Biochemist: The target is a translation initiation factor Sui1 domain protein from Gemella.

Target sequence: MNWFEITLIDGNRGLINLNNIVDIWKGLNDEYATISQVNGEEIEVPASEYDRLKRALDIKGYVLGGF

Starting antibody Fv, numbered sequentially along its heavy (HC) and light (LC) chains: VH: EVQLVQSGAEVKKPGDSLKISCKGSGYTITDYRIGWVRQKPGKGLEWMGIIYPYVSFARYSPSSLGQVSISVDKSISTAYLQWSSLKASDTAMYYCARDPGHLIIVTPSVEFDYWGQGTLVTVSS VL: QSVLTQPPSVSAAPGQKVTISCSGSNSNIRRFYVSWYQQLPETAPKLLIYEDSYRSSGIPDRFSGSKSGTSATLGITGLQTGDEADYYCGTFDYSTKAGVFGTGTKVTVL

Predicted complex (target, then binder):
Amino acid sequence: MNWFEITLIDGNRGLINLNNIVDIWKGLNDEYATISQVNGEEIEVPASEYDRLKRALDIKGYVLGGF
Amino acid sequence: EVQLVQSGAEVKKPGDSLKISCKGSGYTITDYRIGWVRQKPGKGLEWMGIIYPYVSFARYSPSSLGQVSISVDKSISTAYLQWSSLKASDTAMYYCARDPGHLIIVTPSVEFDYWGQGTLVTVSS
Amino acid sequence: QSVLTQPPSVSAAPGQKVTISCSGSNSNIRRFYVSWYQQLPETAPKLLIYEDSYRSSGIPDRFSGSKSGTSATLGITGLQTGDEADYYCGTFDYSTKAGVFGTGTKVTVL
């Protein structure tokens, strides 16, 4: 569960470890999202990858927009 | 019932250290971010920073970076705001507040759904 | 240096409508959700509106939020004396990578 496969903005595939991730964020109309890591490094992914990860993590019971 | 309960009012002098607390109950603290908001006397709200308790990582406003430290003790569901050396300009009401955004996947926002009662910090010579 | 500008005050008679503007920029209001808070005298703020236009739990439908471009608006219809408070908009700002609140608006019921 800690590892997720992602598509980078250059089209390459990578893995992220959720234990190292601070957040994955995107502006409302942005084409790219940013993965922020605890060590300060950032990874950019396509907005479609943000949407995919949002759905995948919602299914696993993480709270999203909990109003 | 979600509650954020803050430590009591403080009267301090310039140069003093201080650590104020914000204890969450009625929810799992590691599922939500905790922000700190300052309100100087007669002024508006000022966003200071936010902590991600799951990874114990804090983000700060430009004016707060290097001036305060935000931390969390997950074992007692408590977030902290800490100064190593107070200034008179730190006189303010300090609120903690819960951000209900997804722990990992977020659209950046300021969406504080529950607030602590505030801690008044007075710093005078 | 990010500022969300609000009028310092607005006022109206009971039962009337007031609107409160929140003017920002491309680095904040245009890109990120806006929220609104009510601060009654000597109390902590309370969330009214989140994600531009959704009411927080327990908030009556006479409170509404909207956003156009770099500006957001809070509407209060059926104004009541209990609505006398300070109101703040809030959002994220990309240029500072930090949250930001508006300058605040005092609502007075005449």

Structural biologist: All structures and binding outcomes here are computed predictions, untested by experiment.

Biochemist: The first round is LC Y33Q, replacing a CDR-L1 tyrosine that rests on target Leu28. Does it favour binding or disfavour it?

Structural biologist: It is predicted to disfavour it strongly, so the starting design remains the current lead. No reliable pose emerges, but polar glutamine probably covers leucine less well than an aromatic ring does.

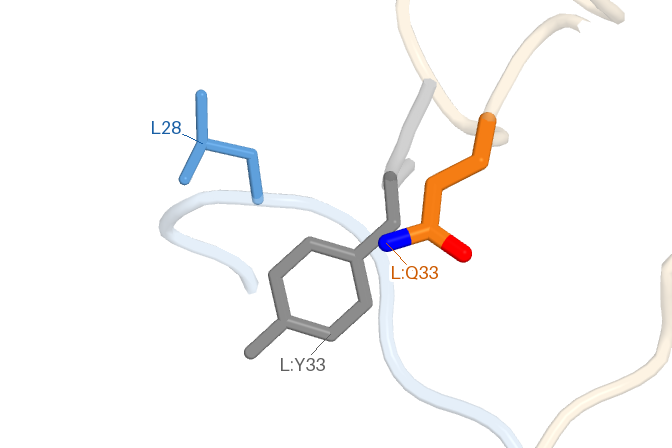
LC Y33Q beside target Leu28, with the old side chain gray, the new one orange and the target blue. The close-ups each come from a single predicted structure, whose polar contacts are dashed; the description keeps to bonds found in a majority of the models.

Biochemist: Next is HC I105L + HC V106I + HC P108L + LC Y50V. In CDR-H3, Ile105 nestles among target Ile24, Tyr50, Leu53, Lys54 and Leu57. HC Val106 touches target Asp23 and Trp25, its backbone hydrogen-bonding to Ile24 and Tyr50. HC Pro108 also meets Trp25, while LC framework Tyr50 has no stable contact. Does this variant bind less or more avidly?

Structural biologist: Less avidly, by prediction, and it is dropped. It cannot be placed with confidence. Reshaping a closely fitted loop may be responsible, but no single substitution can be blamed.

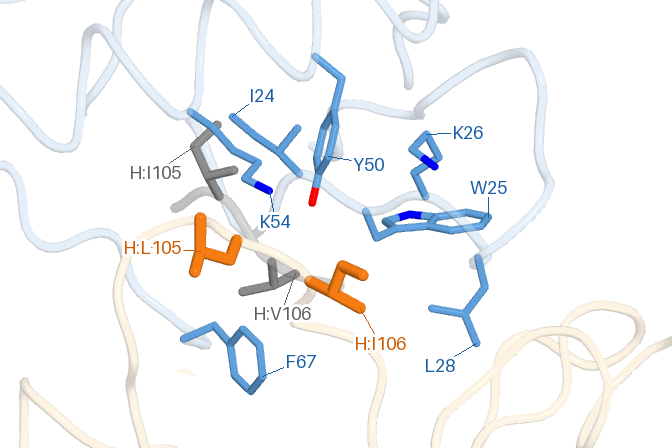
HC I105L + HC V106I near target Ile24, Trp25, Tyr50 and Lys54.

Biochemist: In CDR-H2, Phe57 lies against target Val22 and Val38. Does HC F57M do anything to binding?

Structural biologist: Yes, it greatly weakens predicted binding, so phenylalanine stays. The pose is uncertain. Methionine is hydrophobic too, so these valines may prefer a rigid ring to a flexible chain.

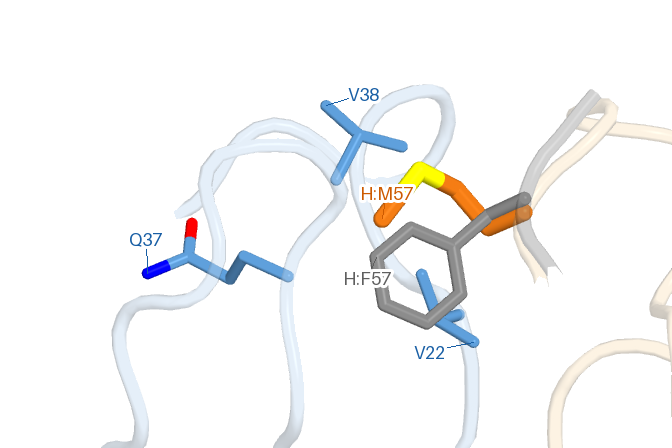
HC F57M with target Val22, Gln37 and Val38.

Biochemist: In CDR-H3, Thr107 touches target Leu28 and hydrogen-bonds to target Tyr50. Does HC T107I damage the interface?

Structural biologist: No, modelled binding benefits, and this becomes the current lead. Isoleucine gives up the hydroxyl but keeps the Leu28 contact, where a larger hydrophobic group plausibly fits better. HC Ile104 gains target Leu64 and LC Lys97 gains target Trp25, while HC Val106 loses target Asp23.

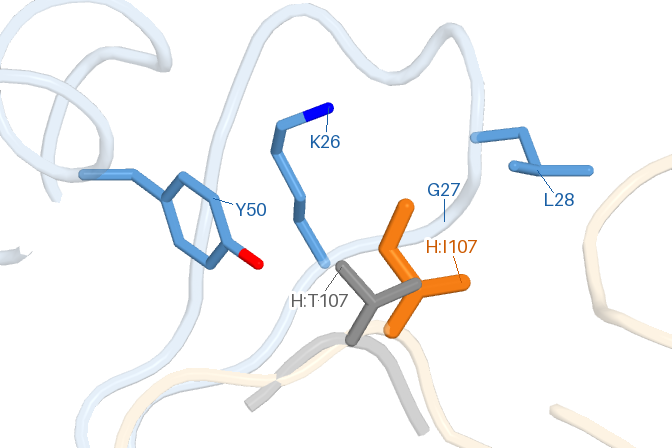
HC T107I with target Lys26, Gly27, Leu28 and Tyr50.

Biochemist: LC F32V replaces a CDR-L1 ring lying on target Trp25 and Gly27. A help, a hindrance or neither?

Structural biologist: A major hindrance in the prediction, and it is not kept. No convincing arrangement appears; valine is probably too short to cover the same surface.

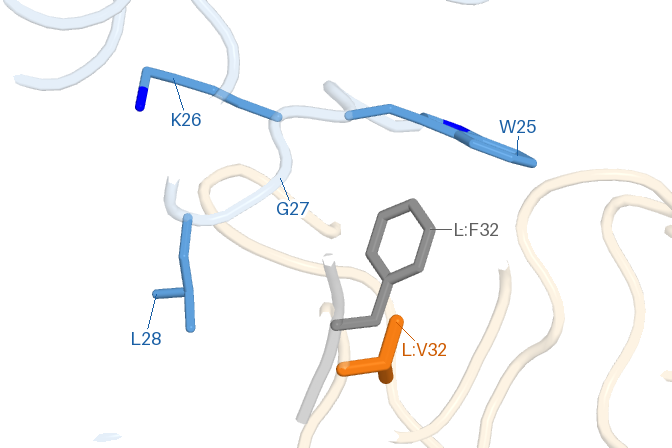
LC F32V with target Trp25, Lys26, Gly27 and Leu28.

Biochemist: Does HC P108E, replacing the proline against target Trp25, favour binding or disfavour it?

Structural biologist: It heavily disfavours computed binding, so the current lead stands. HC Glu108 hydrogen-bonds to target Tyr50, and the pose shifts. The backbone bond to target Ile24 passes from HC Ile104 to Ile107, and packing on target Val38 and Leu64 is lost, despite new contacts with Trp25. In this version of the loop, proline may help hold the alignment.

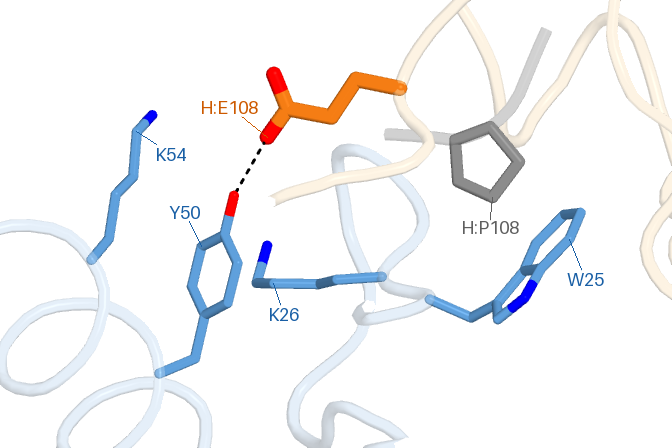
HC P108E with target Trp25, Lys26, Tyr50 and Lys54.

Biochemist: Now HC I105T + HC I107P + LC F32Q + LC Y33D. HC Ile105 sits between target Ile24 and the helix around Leu53, HC Ile107 and LC Tyr33 touch target Leu28, and LC Phe32 covers target Trp25 and Gly27. Is binding less or more avid?

Structural biologist: Far less avid, as modelled, and the set is discarded. There is no dependable pose. Removing so much hydrophobic surface probably hurts, though the individual effects cannot be separated.

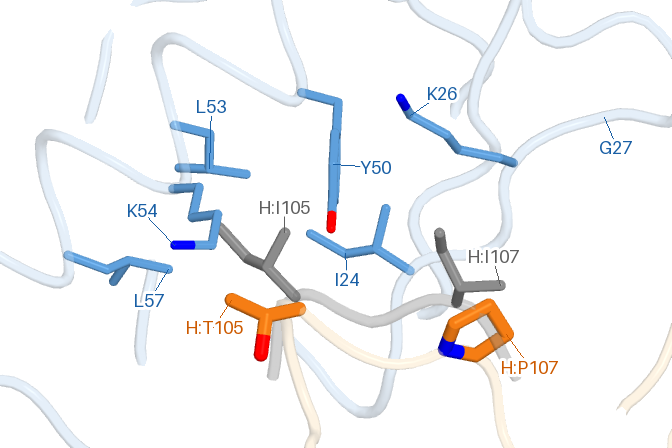
HC I105T + HC I107P near target Ile24, Gly27, Tyr50, Leu53 and Leu57.

Biochemist: Does LC Y33T, again replacing the tyrosine on target Leu28, affect binding at all?

Structural biologist: Yes, predicted binding weakens sharply, and tyrosine stays. As with glutamine, the placement is unresolved, suggesting that a smaller polar residue cannot stand in for this ring.

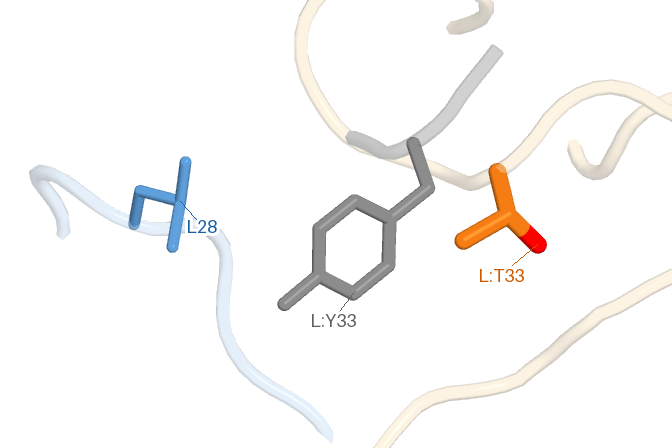
LC Y33T beside target Leu28.

Biochemist: In CDR-H1, Asp31 has no consistent target contact. Does HC D31S harm the interface?

Structural biologist: No, binding is expected to hold about level, and the current lead is unchanged. Serine finds no steady partner either, which probably explains the indifference.

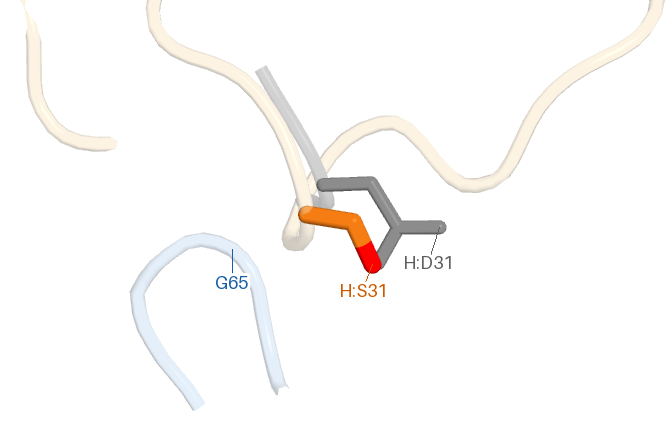
HC D31S with target Gly65.

Biochemist: Nearby HC Arg33 also lacks a lasting contact. What is your verdict on HC R33W?

Structural biologist: A severe hindrance to predicted binding, so it is rejected. No trustworthy pose results, and target contacts do not explain the loss. Arginine might support the neighbouring loops, or tryptophan might crowd them.

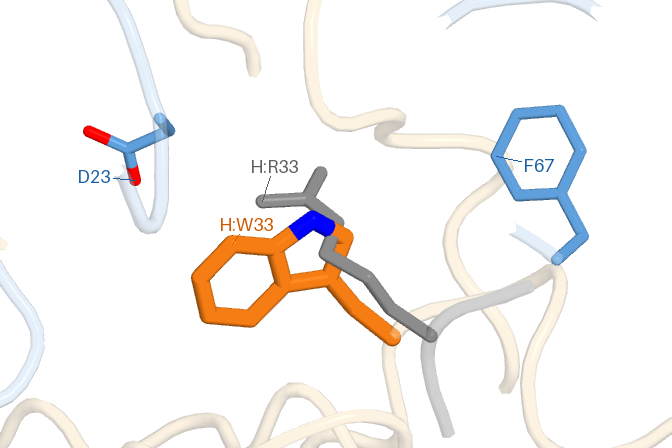
HC R33W with target Asp23 and Phe67.

Biochemist: In the current lead, CDR-H2 Tyr54 hydrogen-bonds to the backbone of target Val22. Is HC Y54H favourable or unfavourable?

Structural biologist: Favourable, by prediction, and it joins HC T107I in the current lead. Histidine bonds to the backbones of target Ile21 and Val22 and packs against Val22; its compact polar ring may fit this edge more closely. HC Asp31, Val55 and Glu111 pick up target Val63, Val22 and Phe67 respectively, while the contacts HC Ile104 and LC Lys97 gained earlier lapse.

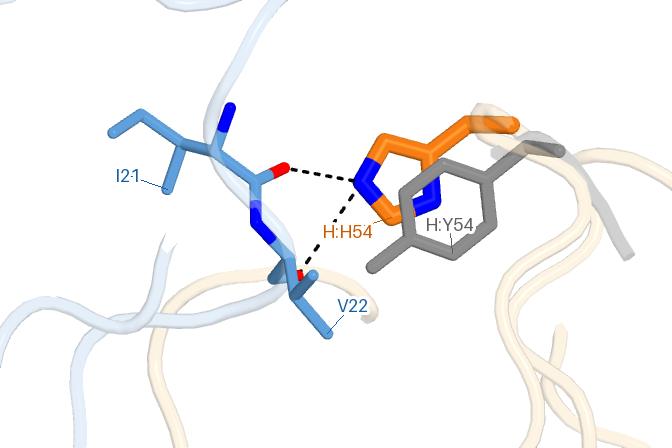
HC Y54H with target Ile21 and Val22.

Biochemist: Next comes HC D31H + F57Y + V106G + P108E. HC Asp31 now touches target Val63, HC Phe57 covers target Val22 and Val38, and HC Pro108 meets target Trp25. The HC Val106 backbone bonds to target Ile24, Lys26 and Tyr50. Does the variant bind less or more avidly?

Structural biologist: More avidly in the model, and all four carry forward. HC His31 and Tyr57 retain their predecessors' packing, and HC Gly106 keeps the bonds to Ile24 and Lys26, though not Tyr50. HC Glu108 lies on Trp25 and adds a backbone bond to Lys26, despite sitting near the like charge of target Asp23. Elsewhere, HC His102 bonds to Asp23, HC Ile107 reaches target Gly27, and HC Ile104 moves its packing from target Ile24 to Tyr62. HC His54 loses its added contacts.

Since HC P108E alone fares so poorly, context evidently matters. Glycine may let the loop accommodate glutamate, but nothing isolates that effect.

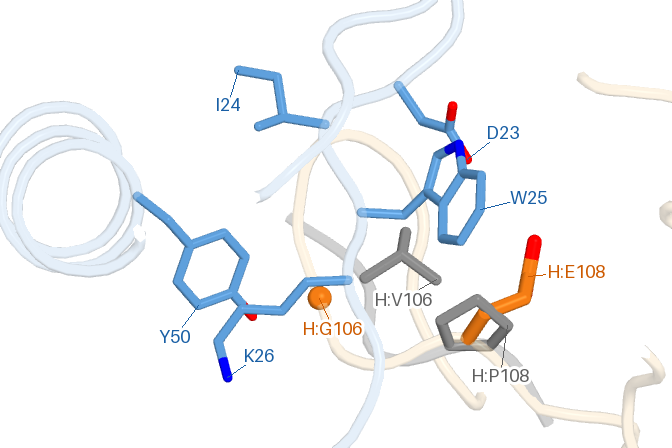
HC V106G + P108E with target Asp23, Ile24, Trp25, Lys26 and Tyr50.

Biochemist: In CDR-H2, Tyr52 contacts target Val22 and Asp23, hydrogen-bonding to the latter. Does HC Y52R change binding?

Structural biologist: Yes, computed binding is much weaker, so tyrosine remains. Arginine forms a salt bridge with Asp23 but leaves Val22. HC His54 also loses its bond to Val22, and HC Tyr57 comes off target Val38. Charge pairing, including a new bridge from LC Lys97 to target Glu42, apparently cannot repay the lost fit.

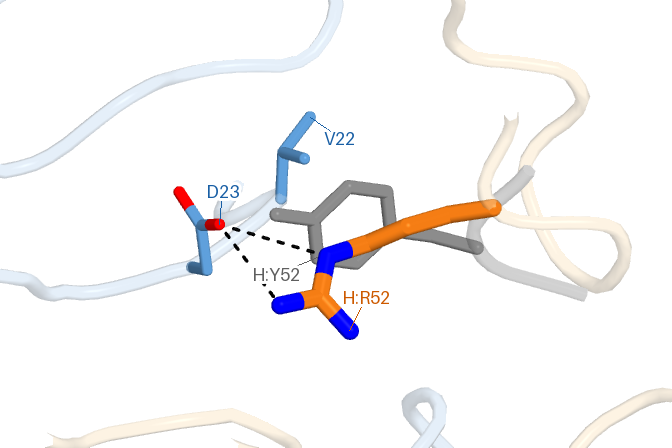
HC Y52R with target Val22 and Asp23.

Biochemist: In CDR-L1, Arg31 makes a backbone bond with target Leu28 and lies against target Asp30 in a salt bridge. Does LC R31H damage the interface?

Structural biologist: Yes, binding is expected to suffer badly, and arginine is retained. Histidine keeps the backbone bond and hydrogen-bonds to Asp30, but that salt bridge goes. Being shorter and mostly neutral, it probably suits the carboxylate less well, even though LC Lys97 again pairs with target Glu42.

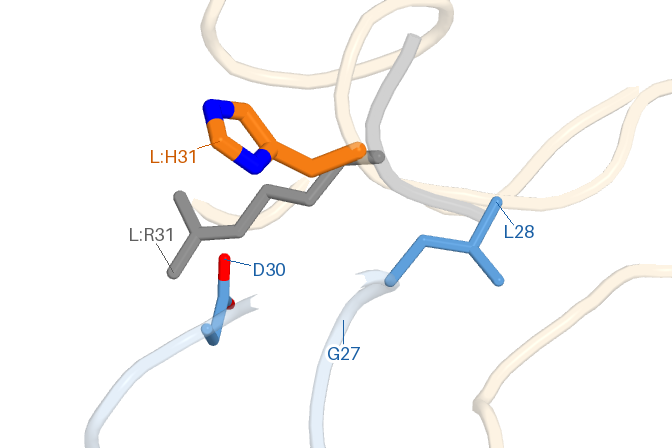
LC R31H with target Gly27, Leu28 and Asp30.

Biochemist: Consider HC Y52P + HC R59F + HC I105V + LC F32W. HC Tyr52 engages target Val22 and Asp23, while HC Arg59 salt-bridges to Asp23 and hydrogen-bonds to target Ser36. HC Ile105 fills its hydrophobic site, now including target Leu64, and LC Phe32 covers target Trp25 and Gly27. Help, hindrance or neither?

Structural biologist: A large predicted hindrance, and none is adopted. The model settles on no clear pose. Removing two partners of Asp23 is a plausible cause, although any of the four could contribute.

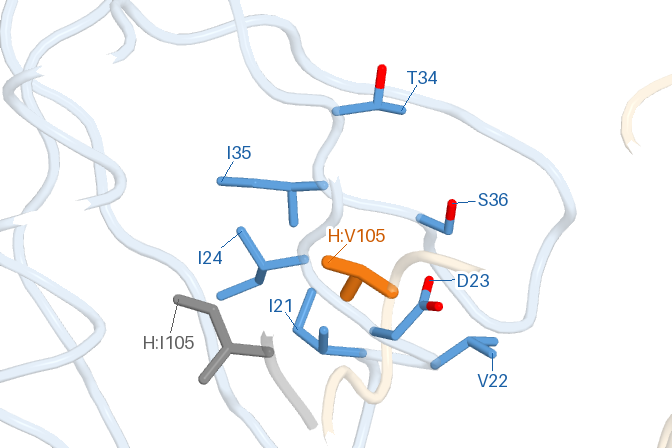
HC I105V, overlaid on the earlier design's pose, with target Val22, Asp23, Ile24 and Ser36.

Biochemist: In CDR-L2, Glu51 only grazes target Phe67. Does LC E51M favour or disfavour binding?

Structural biologist: It disfavours modelled binding, so glutamate stays. Methionine makes no persistent contact, while HC Ile104 loses target Tyr62 and HC His31 gains target Gly66. These indirect changes offer no clear explanation.

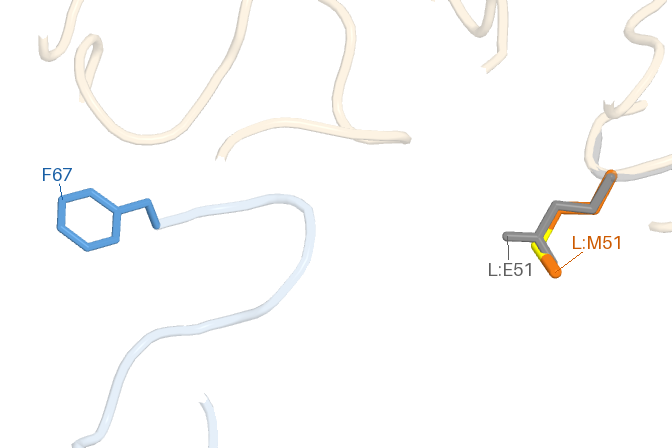
LC E51M with target Phe67.

Biochemist: HC Gly106 pairs its backbone with target Ile24 and Lys26. Does HC G106E bind less or more avidly than the current lead?

Structural biologist: Much less avidly, the prediction says, and glycine is kept. Glutamate retains only the Lys26 bond. Target Ile24 also loses its bond to HC Ile104 and its packing with HC Ile105, pairing instead with HC Leu103, and HC His102 releases target Asp23. A long, charged side chain seems to push the loop out of register.

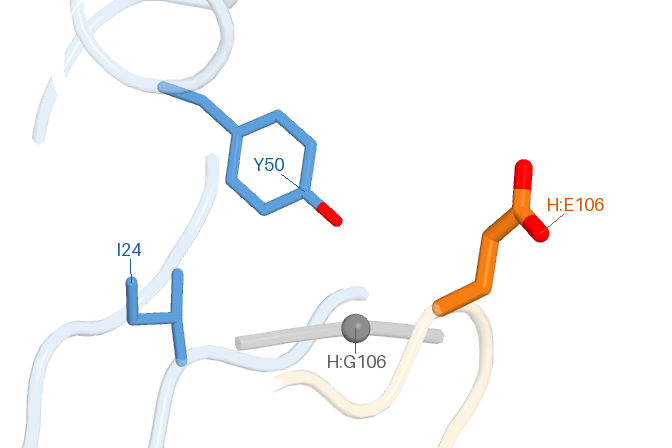
HC G106E with target Ile24 and Tyr50.

Biochemist: Which design is best overall?

Structural biologist: The one carrying HC D31H + Y54H + F57Y + V106G + T107I + P108E, with LC unchanged. It is predicted to bind far better than the start, through a confidently modelled interface.

Final sequence: VH: EVQLVQSGAEVKKPGDSLKISCKGSGYTITHYRIGWVRQKPGKGLEWMGIIYPHVSYARYSPSSLGQVSISVDKSISTAYLQWSSLKASDTAMYYCARDPGHLIIGIESVEFDYWGQGTLVTVSS VL: QSVLTQPPSVSAAPGQKVTISCSGSNSNIRRFYVSWYQQLPETAPKLLIYEDSYRSSGIPDRFSGSKSGTSATLGITGLQTGDEADYYCGTFDYSTKAGVFGTGTKVTVL

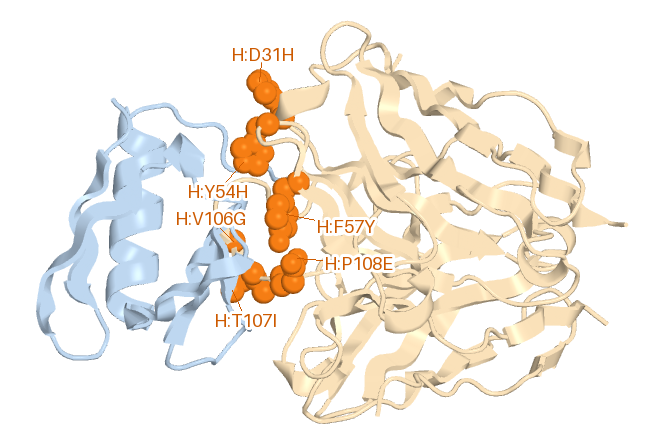
The whole final complex, with the target pale blue, the binder pale orange and side chains that differ from the start as orange spheres.

Biochemist: What does this target want from a binder?

Structural biologist: The predictions favour a CDR-H3 whose backbone pairs with the target strand at Ile24 and Lys26. Hydrophobic HC Ile105 anchors it against the target helix bearing Tyr50, Leu53 and Leu57, and isoleucine beats threonine at HC 107, beside target Leu28. HC Gly106 and Glu108 are supported only together with HC His31 and Tyr57.

In CDR-H2, they favour aromatic rings at HC 52 and 57 over the target's Val22 and Val38 patch, histidine at HC 54 to bond with the backbone, and retaining HC Arg59 opposite target Asp23. In CDR-L1, they favour positively charged Arg31 facing target Asp30, with the LC Phe32 and Tyr33 rings on target Trp25 and Leu28.

They argue against trading those rings for small, flexible or charged side chains, placing glutamate at HC 106, or introducing it alone at HC 108. They also favour keeping HC Arg33 and LC Glu51: a residue with little direct contact is not necessarily free to change.